# Nanobody replacements against a dinitrogenase iron-molybdenum cofactor biosynthesis domain

The target was a bacterial dinitrogenase iron-molybdenum cofactor biosynthesis domain-containing protein.

Target sequence: MKVAIPIFGPRVSPRFDYAPGLLLFKLEDGKVVESEKFSLQAWDRLQRMQKLHDLGVQTLICGGIDGHSARILSDSGIRVIAWVAGEAEEAMRCFLRGKLRPGVELCPRCRRGQRRGRRFPWE

Starting nanobody, numbered sequentially rather than by an antibody scheme: QVQLQESGGGLVQPGGSLRLSCAASGSSISTAVVGWYRQAPGKQREPVAISTSDGVTEYAEPVKGRFTISRDNAQNKVYLQMNSLKPEDTAVYYCWLLDYRRRSESWGQGTQVTVSS

Every structure and outcome here was a computed prediction, and none was measured in a lab.

## CDR3 beside target W83

Trial 1 made L98->F in the binder's CDR3, and binding was predicted to hold. The leucine had rested against target P14 and W83, and phenylalanine kept both while also reaching G63. The site apparently had room for a larger hydrophobic group without rewarding it, so L98 stayed.

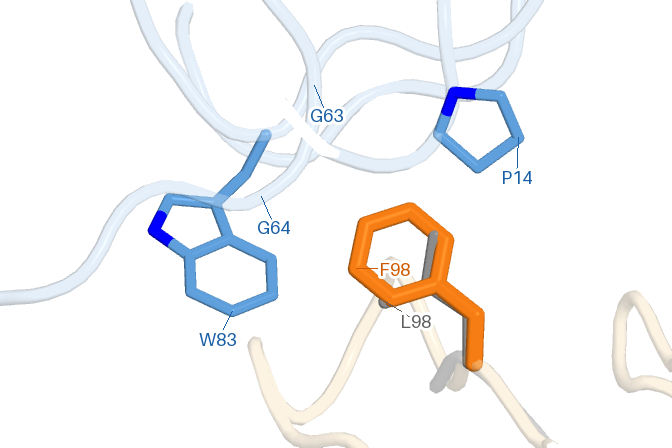
L98->F, with the old side chain in gray, the new one in orange and target P14, G63, G64 and W83 in blue. In every panel, a dashed line is a polar contact in that particular model; some don't hold up in repeat predictions, and the text doesn't count them.

## CDR2 beside target R11

Trial 2 tested T52->E in CDR2, and predicted binding moved upward. Threonine had only grazed target R11 and E105, whereas glutamate lay against R11 and formed a salt bridge with it. An unfavorable approach between binder D54 and target E105, both negative, also disappeared. Better charge pairing was the likely cause, and this became the best design so far.

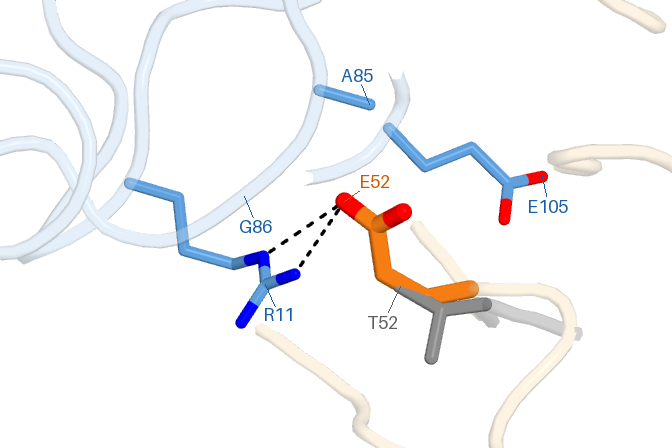
T52->E near target R11, A85, G86 and E105.

## CDR1 and CDR3 around target A85

In trial 3, the Y100->N variant was predicted to bind about as well as the best design so far. This CDR3 tyrosine had covered target W83, V84 and A85. Asparagine kept W83, touched target G103 and hydrogen bonded to the backbone of G103 and V104. The polar contacts may have offset the lost ring packing, and Y100 was retained.

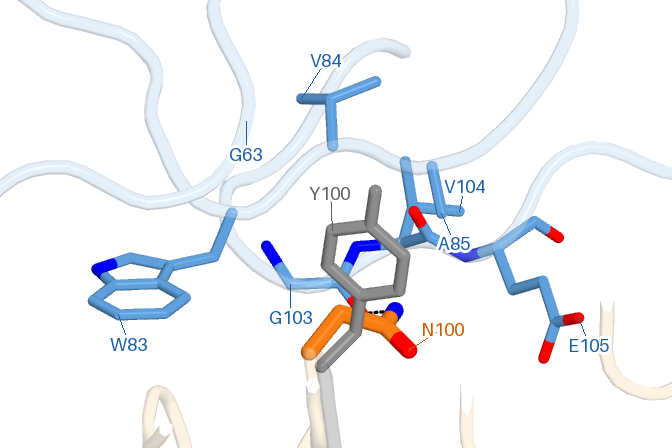
Y100->N among target W83, V84, A85, G103 and V104.

Trial 4 put T31->E into CDR1, and modelled binding held steady. Both side chains merely brushed target E105, so the position was probably too peripheral for the added charge to matter. The replacement was dropped.

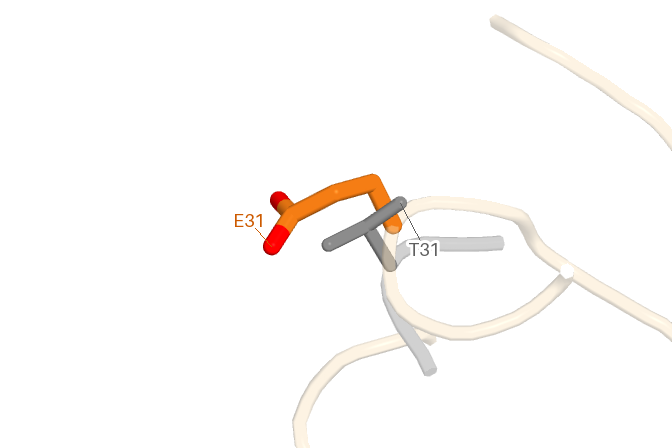
T31->E, with no target residue close enough to be drawn.

Trial 5 made V33->H, also in CDR1, and the direction of predicted binding was sharply upward. Valine had no stable contact, and histidine only skimmed target A85, too little to explain such a gain. Elsewhere, binder D54 gained a salt bridge to target R11, binder L98 settled against target P14, and binder Y100 hydrogen bonded to the backbone of target V84. Histidine may therefore have helped seat the neighboring loops. The best design so far now carried H33 and E52.

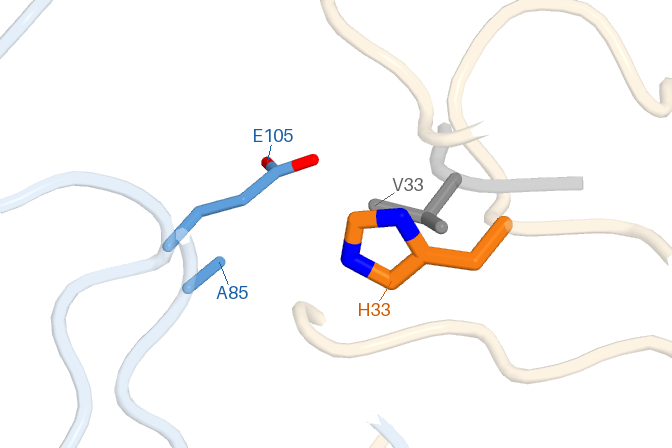
V33->H near target A85 and E105.

## CDR2 and CDR3 across target F8, R11 and W83

Trial 6 combined I50->G in CDR2 with Y100->N, and the variant was expected to bind far worse. Binder I50 had packed against target F8 and P14, but glycine scarcely reached F8. Asparagine only grazed target W83, A85 and E105, losing the tyrosine's packing and its hydrogen bond to V84. Binder A60 also came away from target F8, and binder L98 from P14.

Stripping hydrophobic cover from both patches plausibly loosened the interface, and the pair was discarded. Y100->N had been tolerated alone, but that was before H33, so I50->G could not be given all the blame.

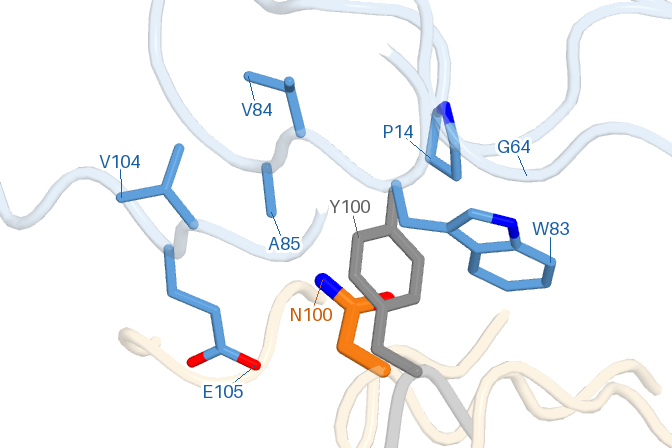
Y100->N in trial 6, with target W83, V84, A85 and E105.

Trial 7 introduced V56->E in CDR2, and predicted binding worsened. Both residues lay against target R11, but glutamate formed no salt bridge there. The contacts did not explain the loss, though another acid near binder E52 and D54 may have added repulsion around an arginine that was already paired. V56 stayed.

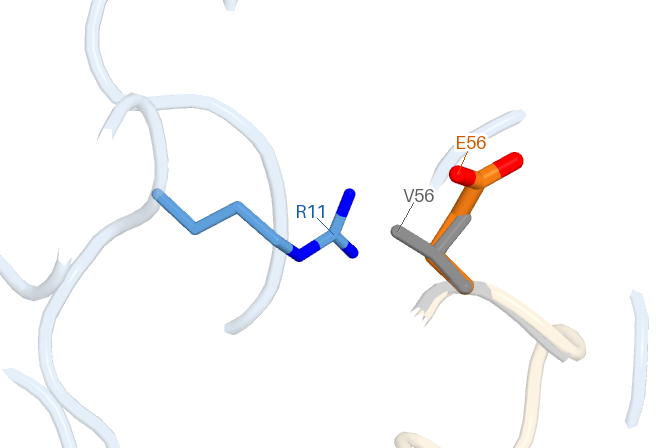
V56->E beside target R11, with the old binder laid onto the new pose.

Trial 8 paired T31->S in CDR1 with R103->D in CDR3, and computed binding went steeply downward. Binder T31 had made no lasting contact, while R103 had leaned on target W83. The variant could not be placed reliably, leaving no new contacts to interpret. A short acid would be a poor substitute for a long cationic side chain against tryptophan, but neither replacement was tested alone. Neither was kept.

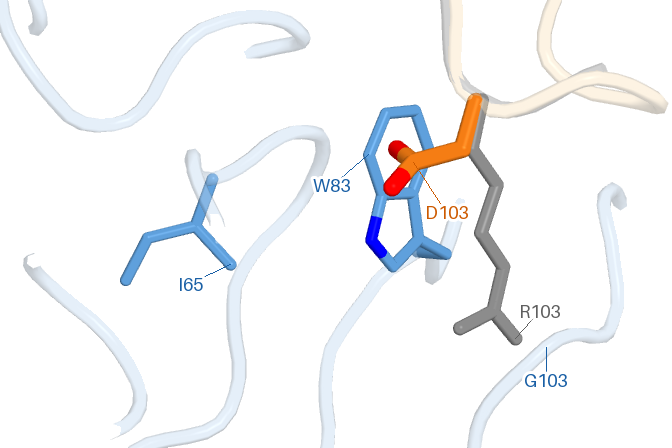
R103->D with target I65, W83 and G103, the variant laid onto the earlier design's pose.

In trial 9, the variant carrying Y100->L and R103->Y was predicted to bind much more weakly. Both original CDR3 residues had touched target W83, and Y100 had also engaged V84 and A85. No trustworthy arrangement of the complex emerged. Changing both together may have disrupted the fit around W83, and the pair was rejected.

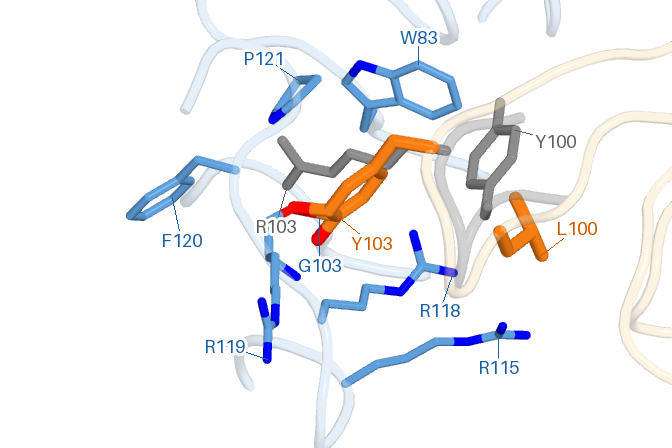
Y100->L and R103->Y, with target W83, G103, R115 and R118 through P121.

Trial 10 made R103->K alone, and binding held in the prediction. Lysine lay against target W83 as arginine had, suggesting that a long, positive side chain sufficed without arginine's guanidinium group. With nothing gained, R103 remained.

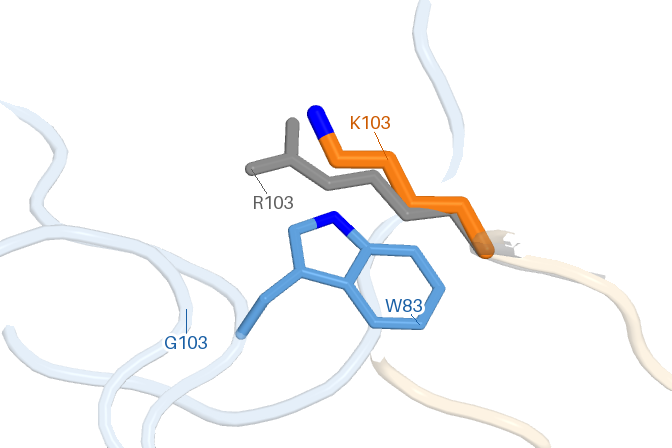
R103->K beside target W83 and G103.

Trial 11 tested E58->D in CDR2, and predicted binding shifted downward. Glutamate had spanned target F8 and P10, while aspartate reached only F8. Since the charge was unchanged, the shorter reach was the likely problem. E58 was kept.

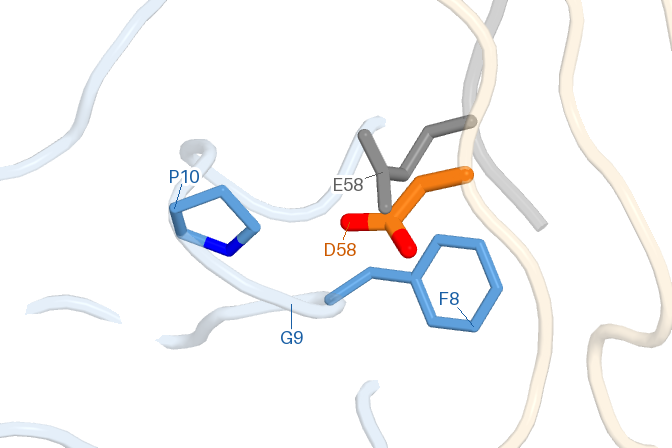
E58->D beside target F8, G9 and P10.

Trial 12 joined E58->D with Y100->P, giving a variant expected to bind far worse. Its position on the target was too uncertain to show what became of the contacts with target F8, P10 and W83 through A85. Aspartate had already hurt alone, and proline probably added to that by removing the aromatic ring and constraining the CDR3 backbone. Both were dropped.

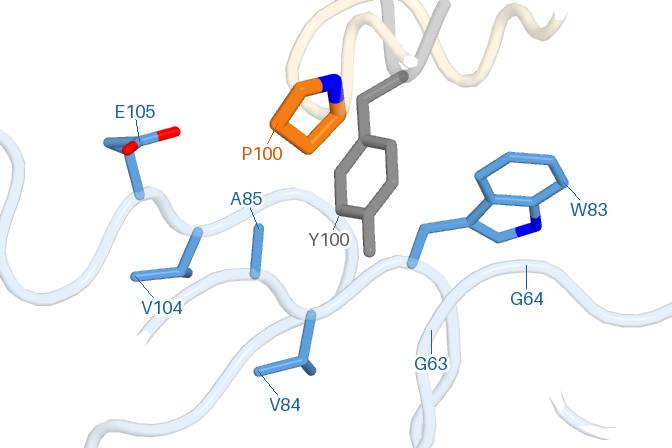
Y100->P with target G63, G64, W83, V84 and A85.

Trial 13 made I50->F and E52->Y in CDR2, and modelled binding declined. Phenylalanine preserved isoleucine's contacts with target F8 and P14. Tyrosine touched target R11 and P14 but could not supply the salt bridge, and binder V56 lost its hold on R11. The missing charge was a reasonable suspect, although extra bulk at position 50 could have contributed. The best design so far was unchanged.

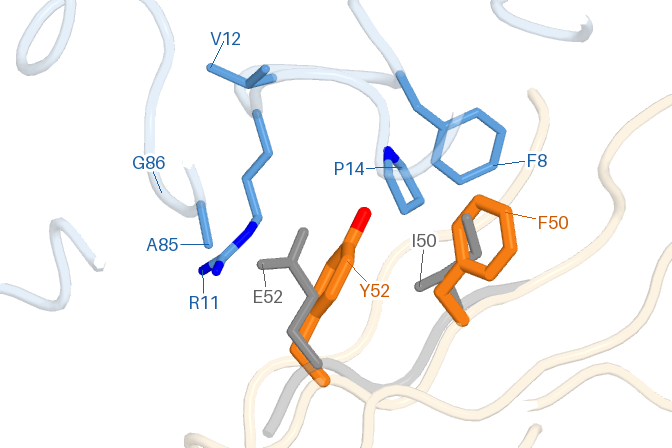
I50->F and E52->Y near target F8, R11, V12 and P14.

Trial 14 combined V56->Y with R103->Y, and the predicted direction for binding was down. Binder Y56 added target P10 to the R11 contact, and binder Y103 added target G103 to the W83 contact. However, binder E58 lost target P10 and binder A60 lost target F8. The larger rings may have gained local contact at the expense of the wider fit, and neither was carried forward.

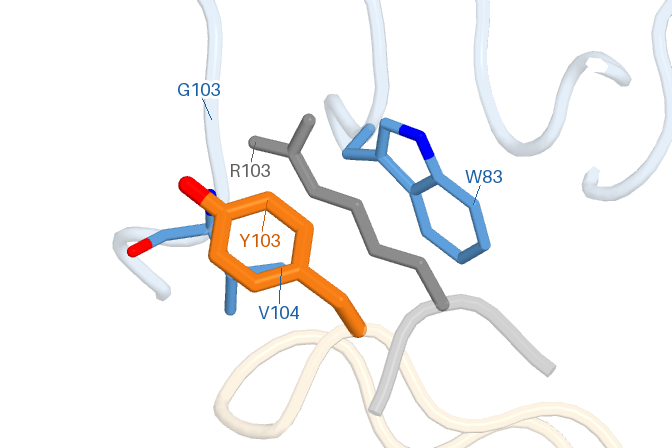
R103->Y beside target W83, G103 and V104.

In trial 15, the E52->T variant, which restored the starting residue, was predicted to bind far worse. Threonine still touched target R11, but without a salt bridge. Binder D54 lost its own bridge to R11, V56 lost its packing there, and Y100 lost its hydrogen bond to target V84. This suggested that E52 helped organize the interface, including contacts that had arrived with H33. E52 stayed.

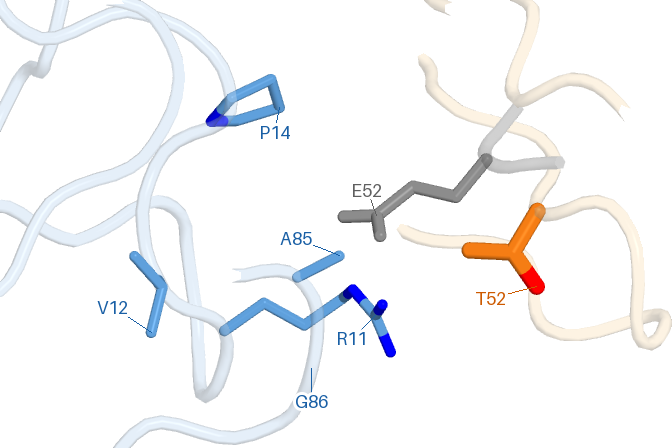
E52->T near target R11, V12, P14 and A85.

Trial 16 paired G55->D in CDR2 with Y100->F in CDR3, and binding was predicted to improve. Neither residue at binder position 55 made a persistent target contact. Phenylalanine gave up the hydrogen bond to target V84 but kept the packing against W83, V84 and A85 and added G63. Binder E52 also gained contact with target P14. A snugger ring fit or an indirect effect of D55 on CDR2 could have been responsible, and the trial did not separate them. Both were kept.

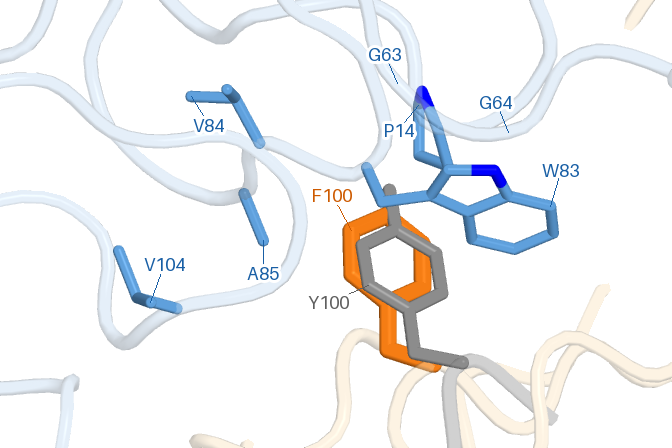
Y100->F among target P14, G63, W83, V84 and A85.

## The whole interface

The overall best design carried V33->H, T52->E, G55->D and Y100->F. It was predicted to bind far better than the starting nanobody, with a confidently modelled interface.

Final sequence: QVQLQESGGGLVQPGGSLRLSCAASGSSISTAHVGWYRQAPGKQREPVAISESDDVTEYAEPVKGRFTISRDNAQNKVYLQMNSLKPEDTAVYYCWLLDFRRRSESWGQGTQVTVSS

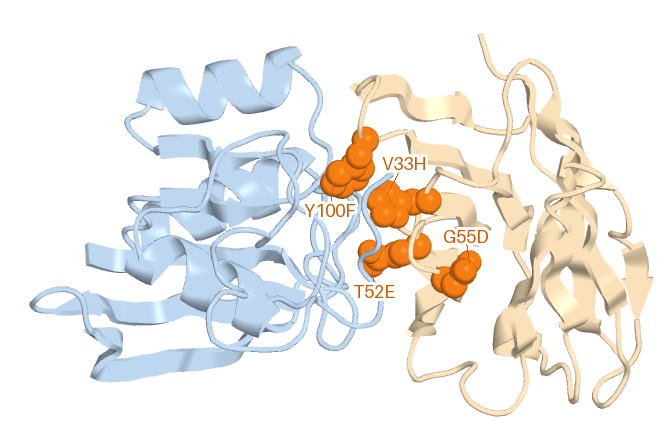
The final complex, with the target in pale blue, the binder in pale orange and side chains that differ from the start as orange spheres.

The predictions favored a binder that met target R11 with well-placed acids, glutamate at position 52 supported by D54, with valine alongside at 56. They also favored histidine at 33, apparently for an indirect effect. Binder I50 and the full length of E58 covered the patch formed by target F8, P10 and P14. Around target W83, the preferred design had a hydrophobic residue at 98, phenylalanine at 100 (tested only together with D55) and a long, positive side chain at 103.

Other contacts were never varied. Binder framework residues Y37, R45, P47 and W107 surrounded target Y18, binder W96 lay against target P14, and binder E105 formed a salt bridge with target R15.

The predictions argued against removing the acid at binder position 52, shortening it at 58 or adding one at 56. With less certainty, because they came in pairs, they also disfavored glycine or phenylalanine at 50, tyrosine at 56, leucine or proline at 100, and aspartate or tyrosine at 103.